User: A histidine with two acidic residues directly after it marks this site on a DUF4240 domain-containing protein from Enterobacterales, and I have a nanobody designed against it.

Target sequence: MIKNNQLKDGLVFVNEENPSESVMVNFFTWVNLIKGVMVFYGKKTEEEAQTIISNAPLLSIPPKNYFEACLLGHEDEYYWAMVMSHGDRYFEKGFSYTAPDDYFEWESKYIKDHNLEKNTLIFND

Starting nanobody: QLQLVESGGGLVQAGGSMRLSCAASRNIRHARLGWHRQAPGKQRELVAKIFAIIPWYADSVKGRFTISRDNTKNTVYLQMNSLKVEDTAVYYCAAGKFRSPDIYWGQGTQVTVSS

How do the two meet?

Advisor: The structures and binding effects are all predictions, not measurements, and may be mistaken. Numbering runs sequentially along each chain, without an antibody scheme.

That histidine is the target's H74, followed by E75 and D76. The nanobody's R32, in CDR1, hydrogen-bonds to the backbone there. CDR2 covers the target's Y66, F67, C70, L71, H74 and F123, while CDR3 reaches its F104, E107 and L121.

User: What does F51→L in CDR2 do?

Advisor: Predicted binding is greatly reduced, so F51 stays. Its ring rests against the target's G73, H74 and F123, bridging a helix and a strand, and with leucine no reliable complex emerges. A smaller, branched side chain probably cannot replace that broad, flat surface.

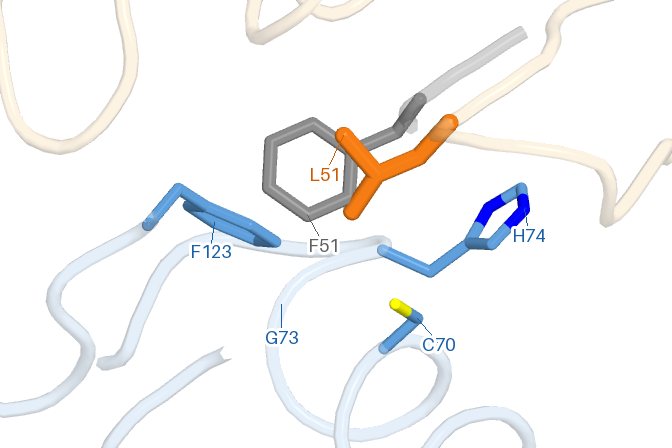
F51→L, with the old side chain gray, the new one orange and target residues C70, G73, H74 and F123 blue. Here and below, any dashes link polar atoms that lie close in one sampled model; a bond that most other predictions lack is treated as absent in the text.

User: And F98→R in CDR3?

Advisor: The modelled interaction gets stronger, making this mutant the best design so far. Phenylalanine leans on the target's L121, whereas arginine forms a salt bridge with its E77 and a hydrogen bond to T120. The nanobody's R32 also gains a salt bridge to target D76. A positive charge seems well suited to this acidic stretch.

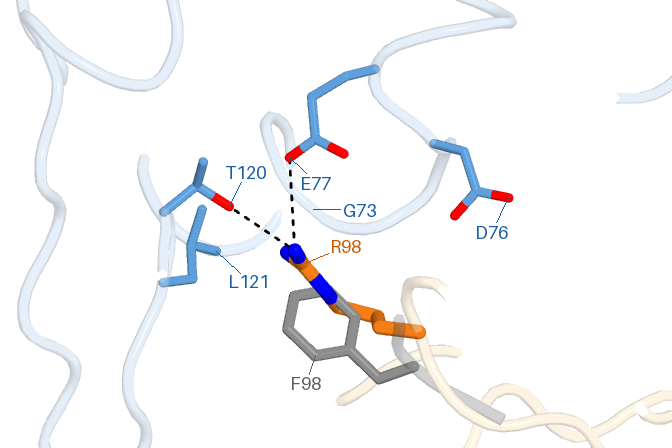
F98→R beside target residues D76, E77, T120 and L121.

User: With R98 in place, what about G96→R?

Advisor: Predicted binding is essentially unchanged, and glycine is kept. This CDR3 position goes from having no lasting contact to forming a salt bridge with the target's D76. Since the nanobody's R32 already pairs with that aspartate, another partner may add little.

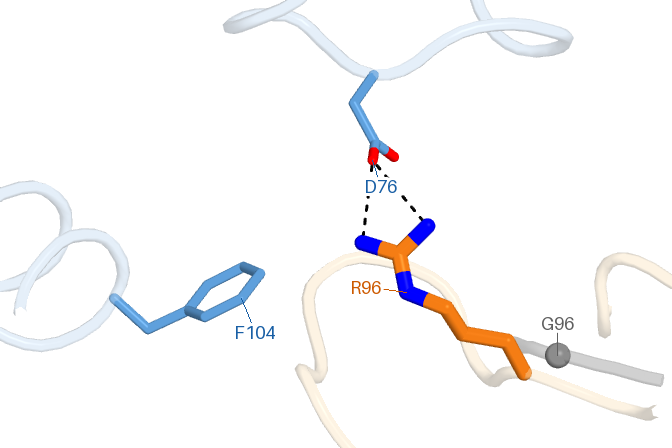
G96→R near target residues D76 and F104.

User: How does I54→M in CDR2 fare?

Advisor: The modelled interaction stays about as strong, so the mutation is left out. Isoleucine touches the target's F67, C70, L71 and H74; methionine gives up C70 but adds a hydrogen bond from its backbone to H74. Nearby, the nanobody's K49 gains contact with target H74, while A52 loses target F123 and I53 loses target C70. The gains and losses may simply cancel.

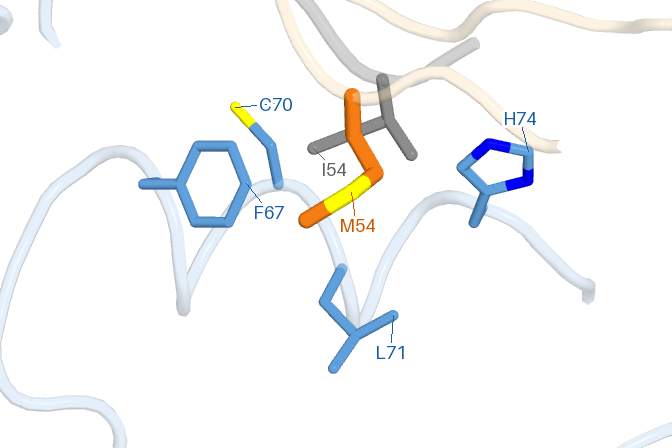
I54→M with target residues F67, C70, L71 and H74.

User: What about its neighbour, I53→V?

Advisor: Predicted binding is much the same, and I53 remains. Both side chains sit against the target's Y66, F67 and C70, so isoleucine's extra carbon appears dispensable.

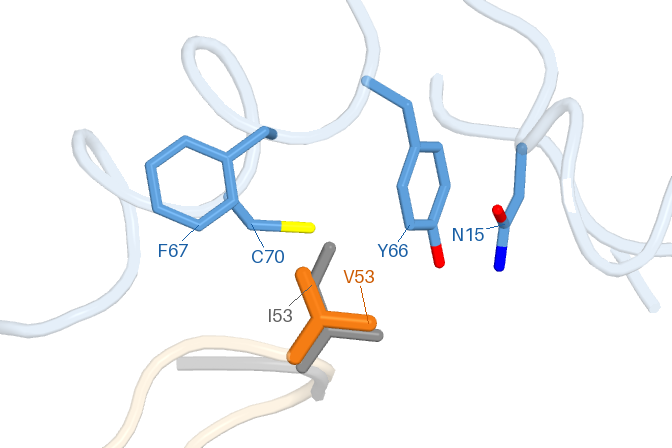
I53→V beside target residues Y66, F67 and C70.

User: What happens with H30→T in CDR1?

Advisor: The modelled interaction holds level, and histidine is retained. Threonine lies against the target's F123 just as histidine does, suggesting that this contact needs no ring. A new hydrogen bond from the nanobody's R29 to the backbone of target N124 brings no evident benefit.

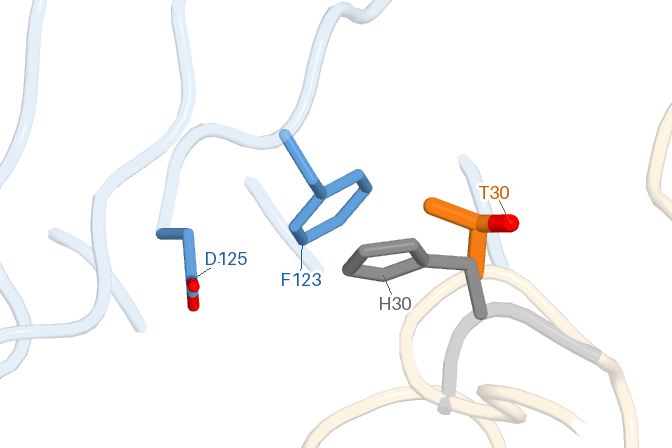
H30→T near target residues F123 and D125.

User: And the pair K49→M/P101→L?

Advisor: Predicted binding falls sharply, and neither mutation is kept. In the best design so far, K49 in CDR2 forms a salt bridge with the target's E75, and P101 in CDR3 rests on its F104. The mutant cannot be placed with confidence. Losing the charge pair or proline's stiffness could be responsible, but the two effects cannot be separated.

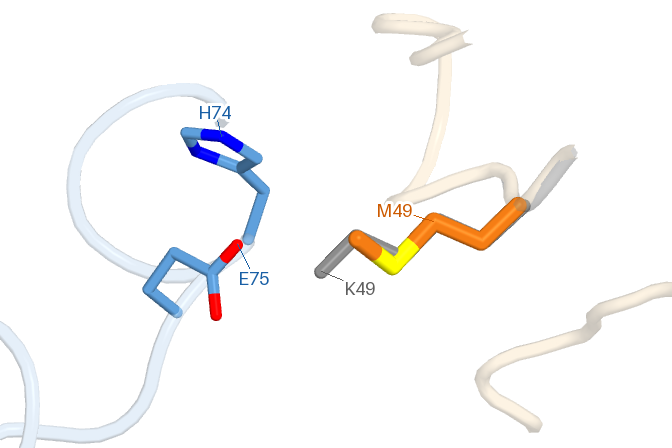
K49→M laid onto the earlier design's pose, with target residues H74 and E75.

User: What does H30→G/I54→N give?

Advisor: A far weaker modelled interaction, so both are dropped. H30 ordinarily meets the target's F123, and I54 its F67, C70, L71 and H74, but this mutant has no dependable bound arrangement. Glycine removes a side chain, and asparagine brings a polar amide to a largely oily patch; either might be costly.

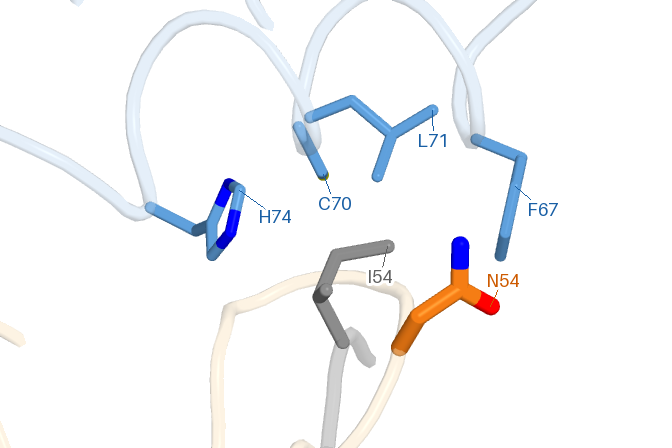
I54→N overlaid on the earlier design's pose, with target residues F67, C70, L71 and H74.

User: How about I54→P/P101→N?

Advisor: Predicted binding is severely reduced, and the mutant is set aside. It replaces the side chains covering the target's F67 patch and F104, and its position on the target becomes uncertain. Adding a proline could distort CDR2 and removing one could loosen CDR3, though neither change is tested alone.

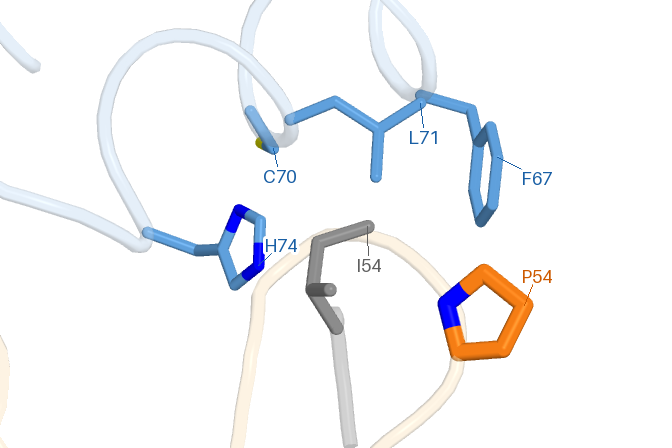
I54→P placed on the earlier design's pose, with target residues F67, C70, L71 and H74.

User: What comes of R29→E in CDR1?

Advisor: The modelled interaction gets weaker, so arginine stays. R29 forms a salt bridge with the target's D125. Glutamate still touches that residue, but puts a negative charge near both it and target E21, making repulsion the likely cause. CDR2 also shifts, gaining contacts with target H74 and losing some with C70 and F123.

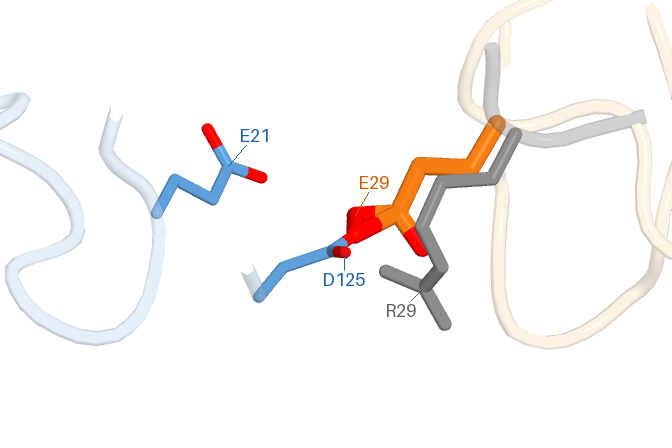
R29→E beside target residues E21 and D125.

User: And A52→G in CDR2?

Advisor: Predicted binding drops steeply, and the mutation is discarded. Alanine's methyl group nestles against the target's C70 and F123, and without it no convincing complex is modelled. Glycine may both leave a gap and make the loop too flexible.

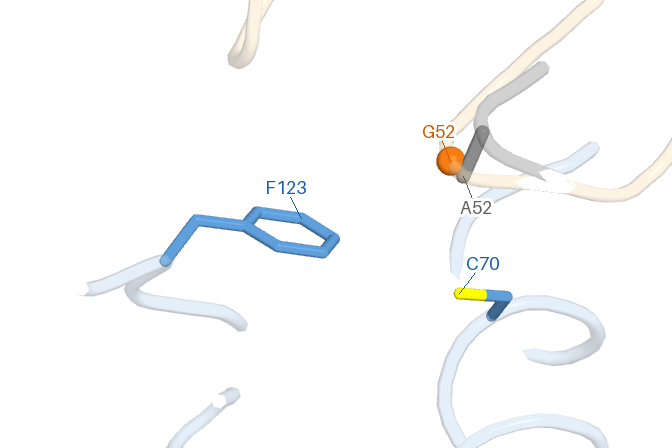
A52→G with target residues C70 and F123.

User: What about A52→R/R99→K?

Advisor: Predicted binding is greatly improved, and this becomes the best design so far. R52 keeps alanine's contacts with the target's C70 and F123 and adds a salt bridge to D125, plausibly using its carbon stem for packing and its tip for charge.

In CDR3, R99 by now pairs with the target's E77 and E107 and hydrogen-bonds to the backbone of K118. Lysine keeps both salt bridges and loses that hydrogen bond, but lies against target F104 and bonds through its own backbone to D76. The nanobody's K49 and I54 also gain contacts with target H74. Because the mutations arrive together, neither can take the credit alone.

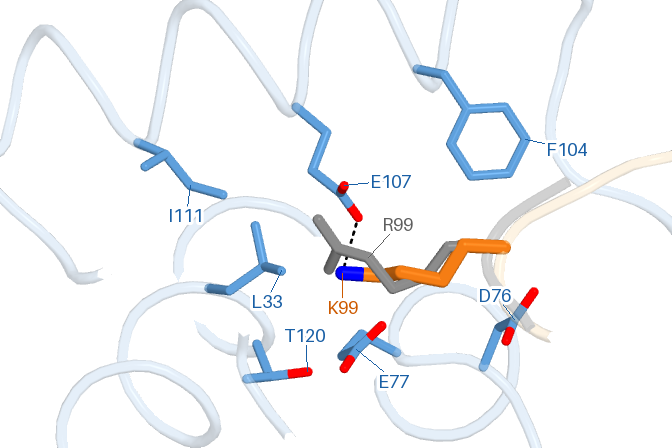
R99→K among target residues D76, E77, F104 and E107.

User: From that design, what does K99→F do?

Advisor: The modelled interaction gets much weaker, so lysine is kept. Phenylalanine still meets the target's F104, but the salt bridges to E77 and E107 and the backbone bond to D76 disappear. The nanobody's R32 loses its salt bridge to D76 as well. Hydrophobic contact apparently cannot substitute for a positive charge among these acids.

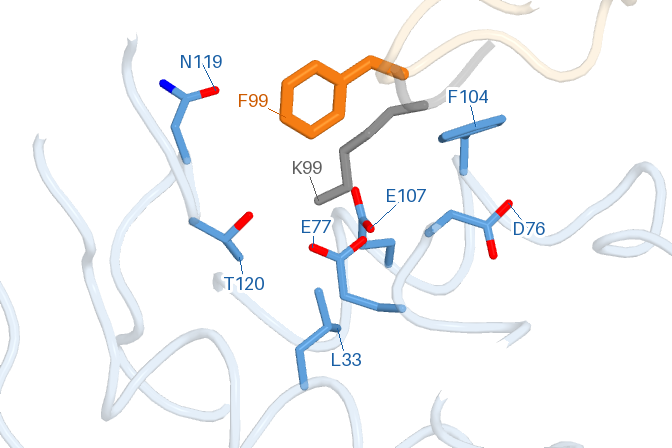
K99→F with target residues D76, E77, F104 and E107.

User: And I54→V?

Advisor: Predicted binding is improved, and valine joins the best design so far. Like isoleucine, it touches the target's F67, C70, L71 and H74 and makes a backbone hydrogen bond to H74. The nanobody's I53 loses contact with target C70. The shorter side chain may fit more comfortably, but the contacts do not explain the gain.

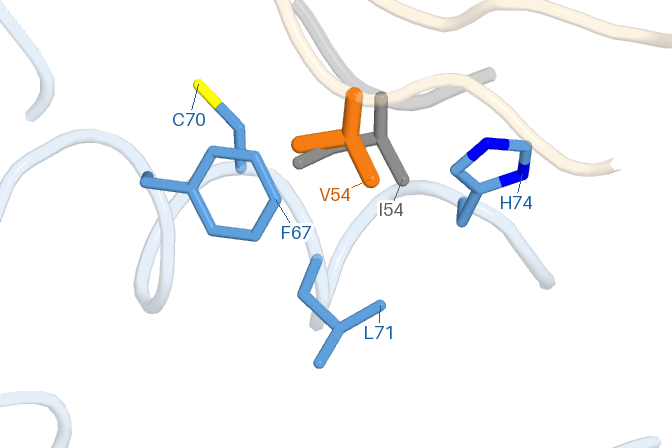
I54→V beside target residues F67, C70, L71 and H74.

User: How does R52→W/S100→Y turn out?

Advisor: There is a large reduction in predicted binding, and neither is carried forward. R52 here hydrogen-bonds to the target's Y66, lies against C70 and F123, and pairs with D125. Tryptophan touches target E21, F123 and D125 but loses the hydrogen bond, the salt bridge and C70. In CDR3, serine only grazes target D76 and F104, and tyrosine only brushes F104.

Elsewhere, the nanobody's K99 stops packing against target E107, and new bonds from H30 to target D125 and from R98 to target E77 do not compensate. Losing arginine is a plausible cause, although tyrosine may contribute.

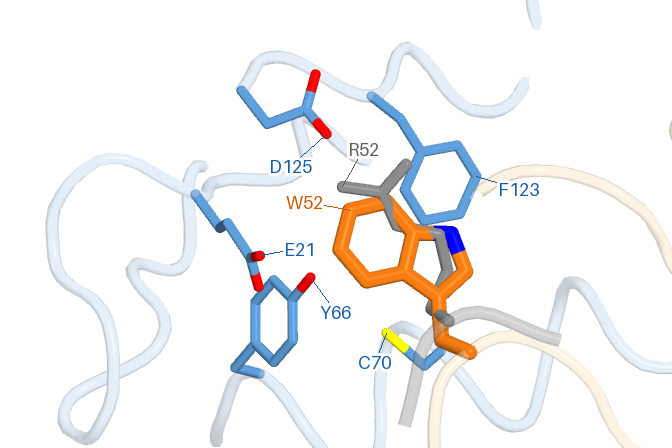
R52→W among target residues E21, Y66, C70, F123 and D125.

User: What about R98→W?

Advisor: The modelled interaction weakens, so R98 remains. In the best design so far, arginine hydrogen-bonds to the target's T120 and rests on L121, without its earlier E77 salt bridge. Tryptophan touches target G73 and L121 but lacks the hydrogen bond. The nanobody also loses R32's salt bridge and K99's backbone bond to target D76, along with K99's packing against E107. As with phenylalanine, a ring seems less suited here than a flexible, charged hydrogen-bond donor.

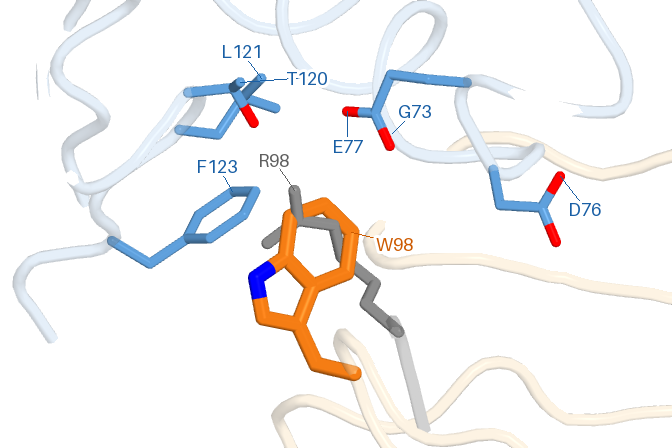
R98→W near target residues G73, D76, E77, T120 and L121.

User: Which design comes out best overall?

Advisor: The one carrying A52→R/I54→V/F98→R/R99→K. Its predicted binding is far better than the starting nanobody's, and its interface is modelled with confidence.

Final nanobody: QLQLVESGGGLVQAGGSMRLSCAASRNIRHARLGWHRQAPGKQRELVAKIFRIVPWYADSVKGRFTISRDNTKNTVYLQMNSLKVEDTAVYYCAAGKRKSPDIYWGQGTQVTVSS

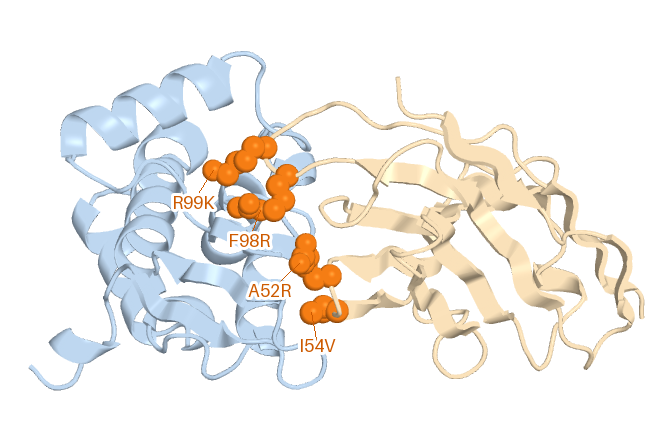
The whole final complex, with the target pale blue, the nanobody pale orange and side chains that differ from the start as orange spheres.

User: So what does this target want from a binder?

Advisor: The predictions favor a close-fitting hydrophobic centre with positive charges around it. In the nanobody's CDR2, that means aromatic F51 against the target's G73, H74 and F123, isoleucine or valine at 53, and compact valine at 54 on the target's F67 patch.

Around that centre, they favor R29 and R52 facing target D125, R98 beside target T120, and K99 between target E77 and E107, though R52 and K99 improve on the starting residues only as a tested pair. The nanobody's R32, K49 and P101 also carry the interface, meeting target D76, E75 and F104 respectively, but their individual worth is untested.

The predictions argue against a negative charge at nanobody position 29, leucine at 51, glycine at 52, and aromatic replacements for the charges at 98 and 99. Tryptophan at 52 and asparagine or proline at 54 are suspect, on the evidence of double mutants alone. Extra positive charge is not automatically rewarded, as position 96 shows: it appears most useful where the side chain also packs against the target or hydrogen-bonds to it.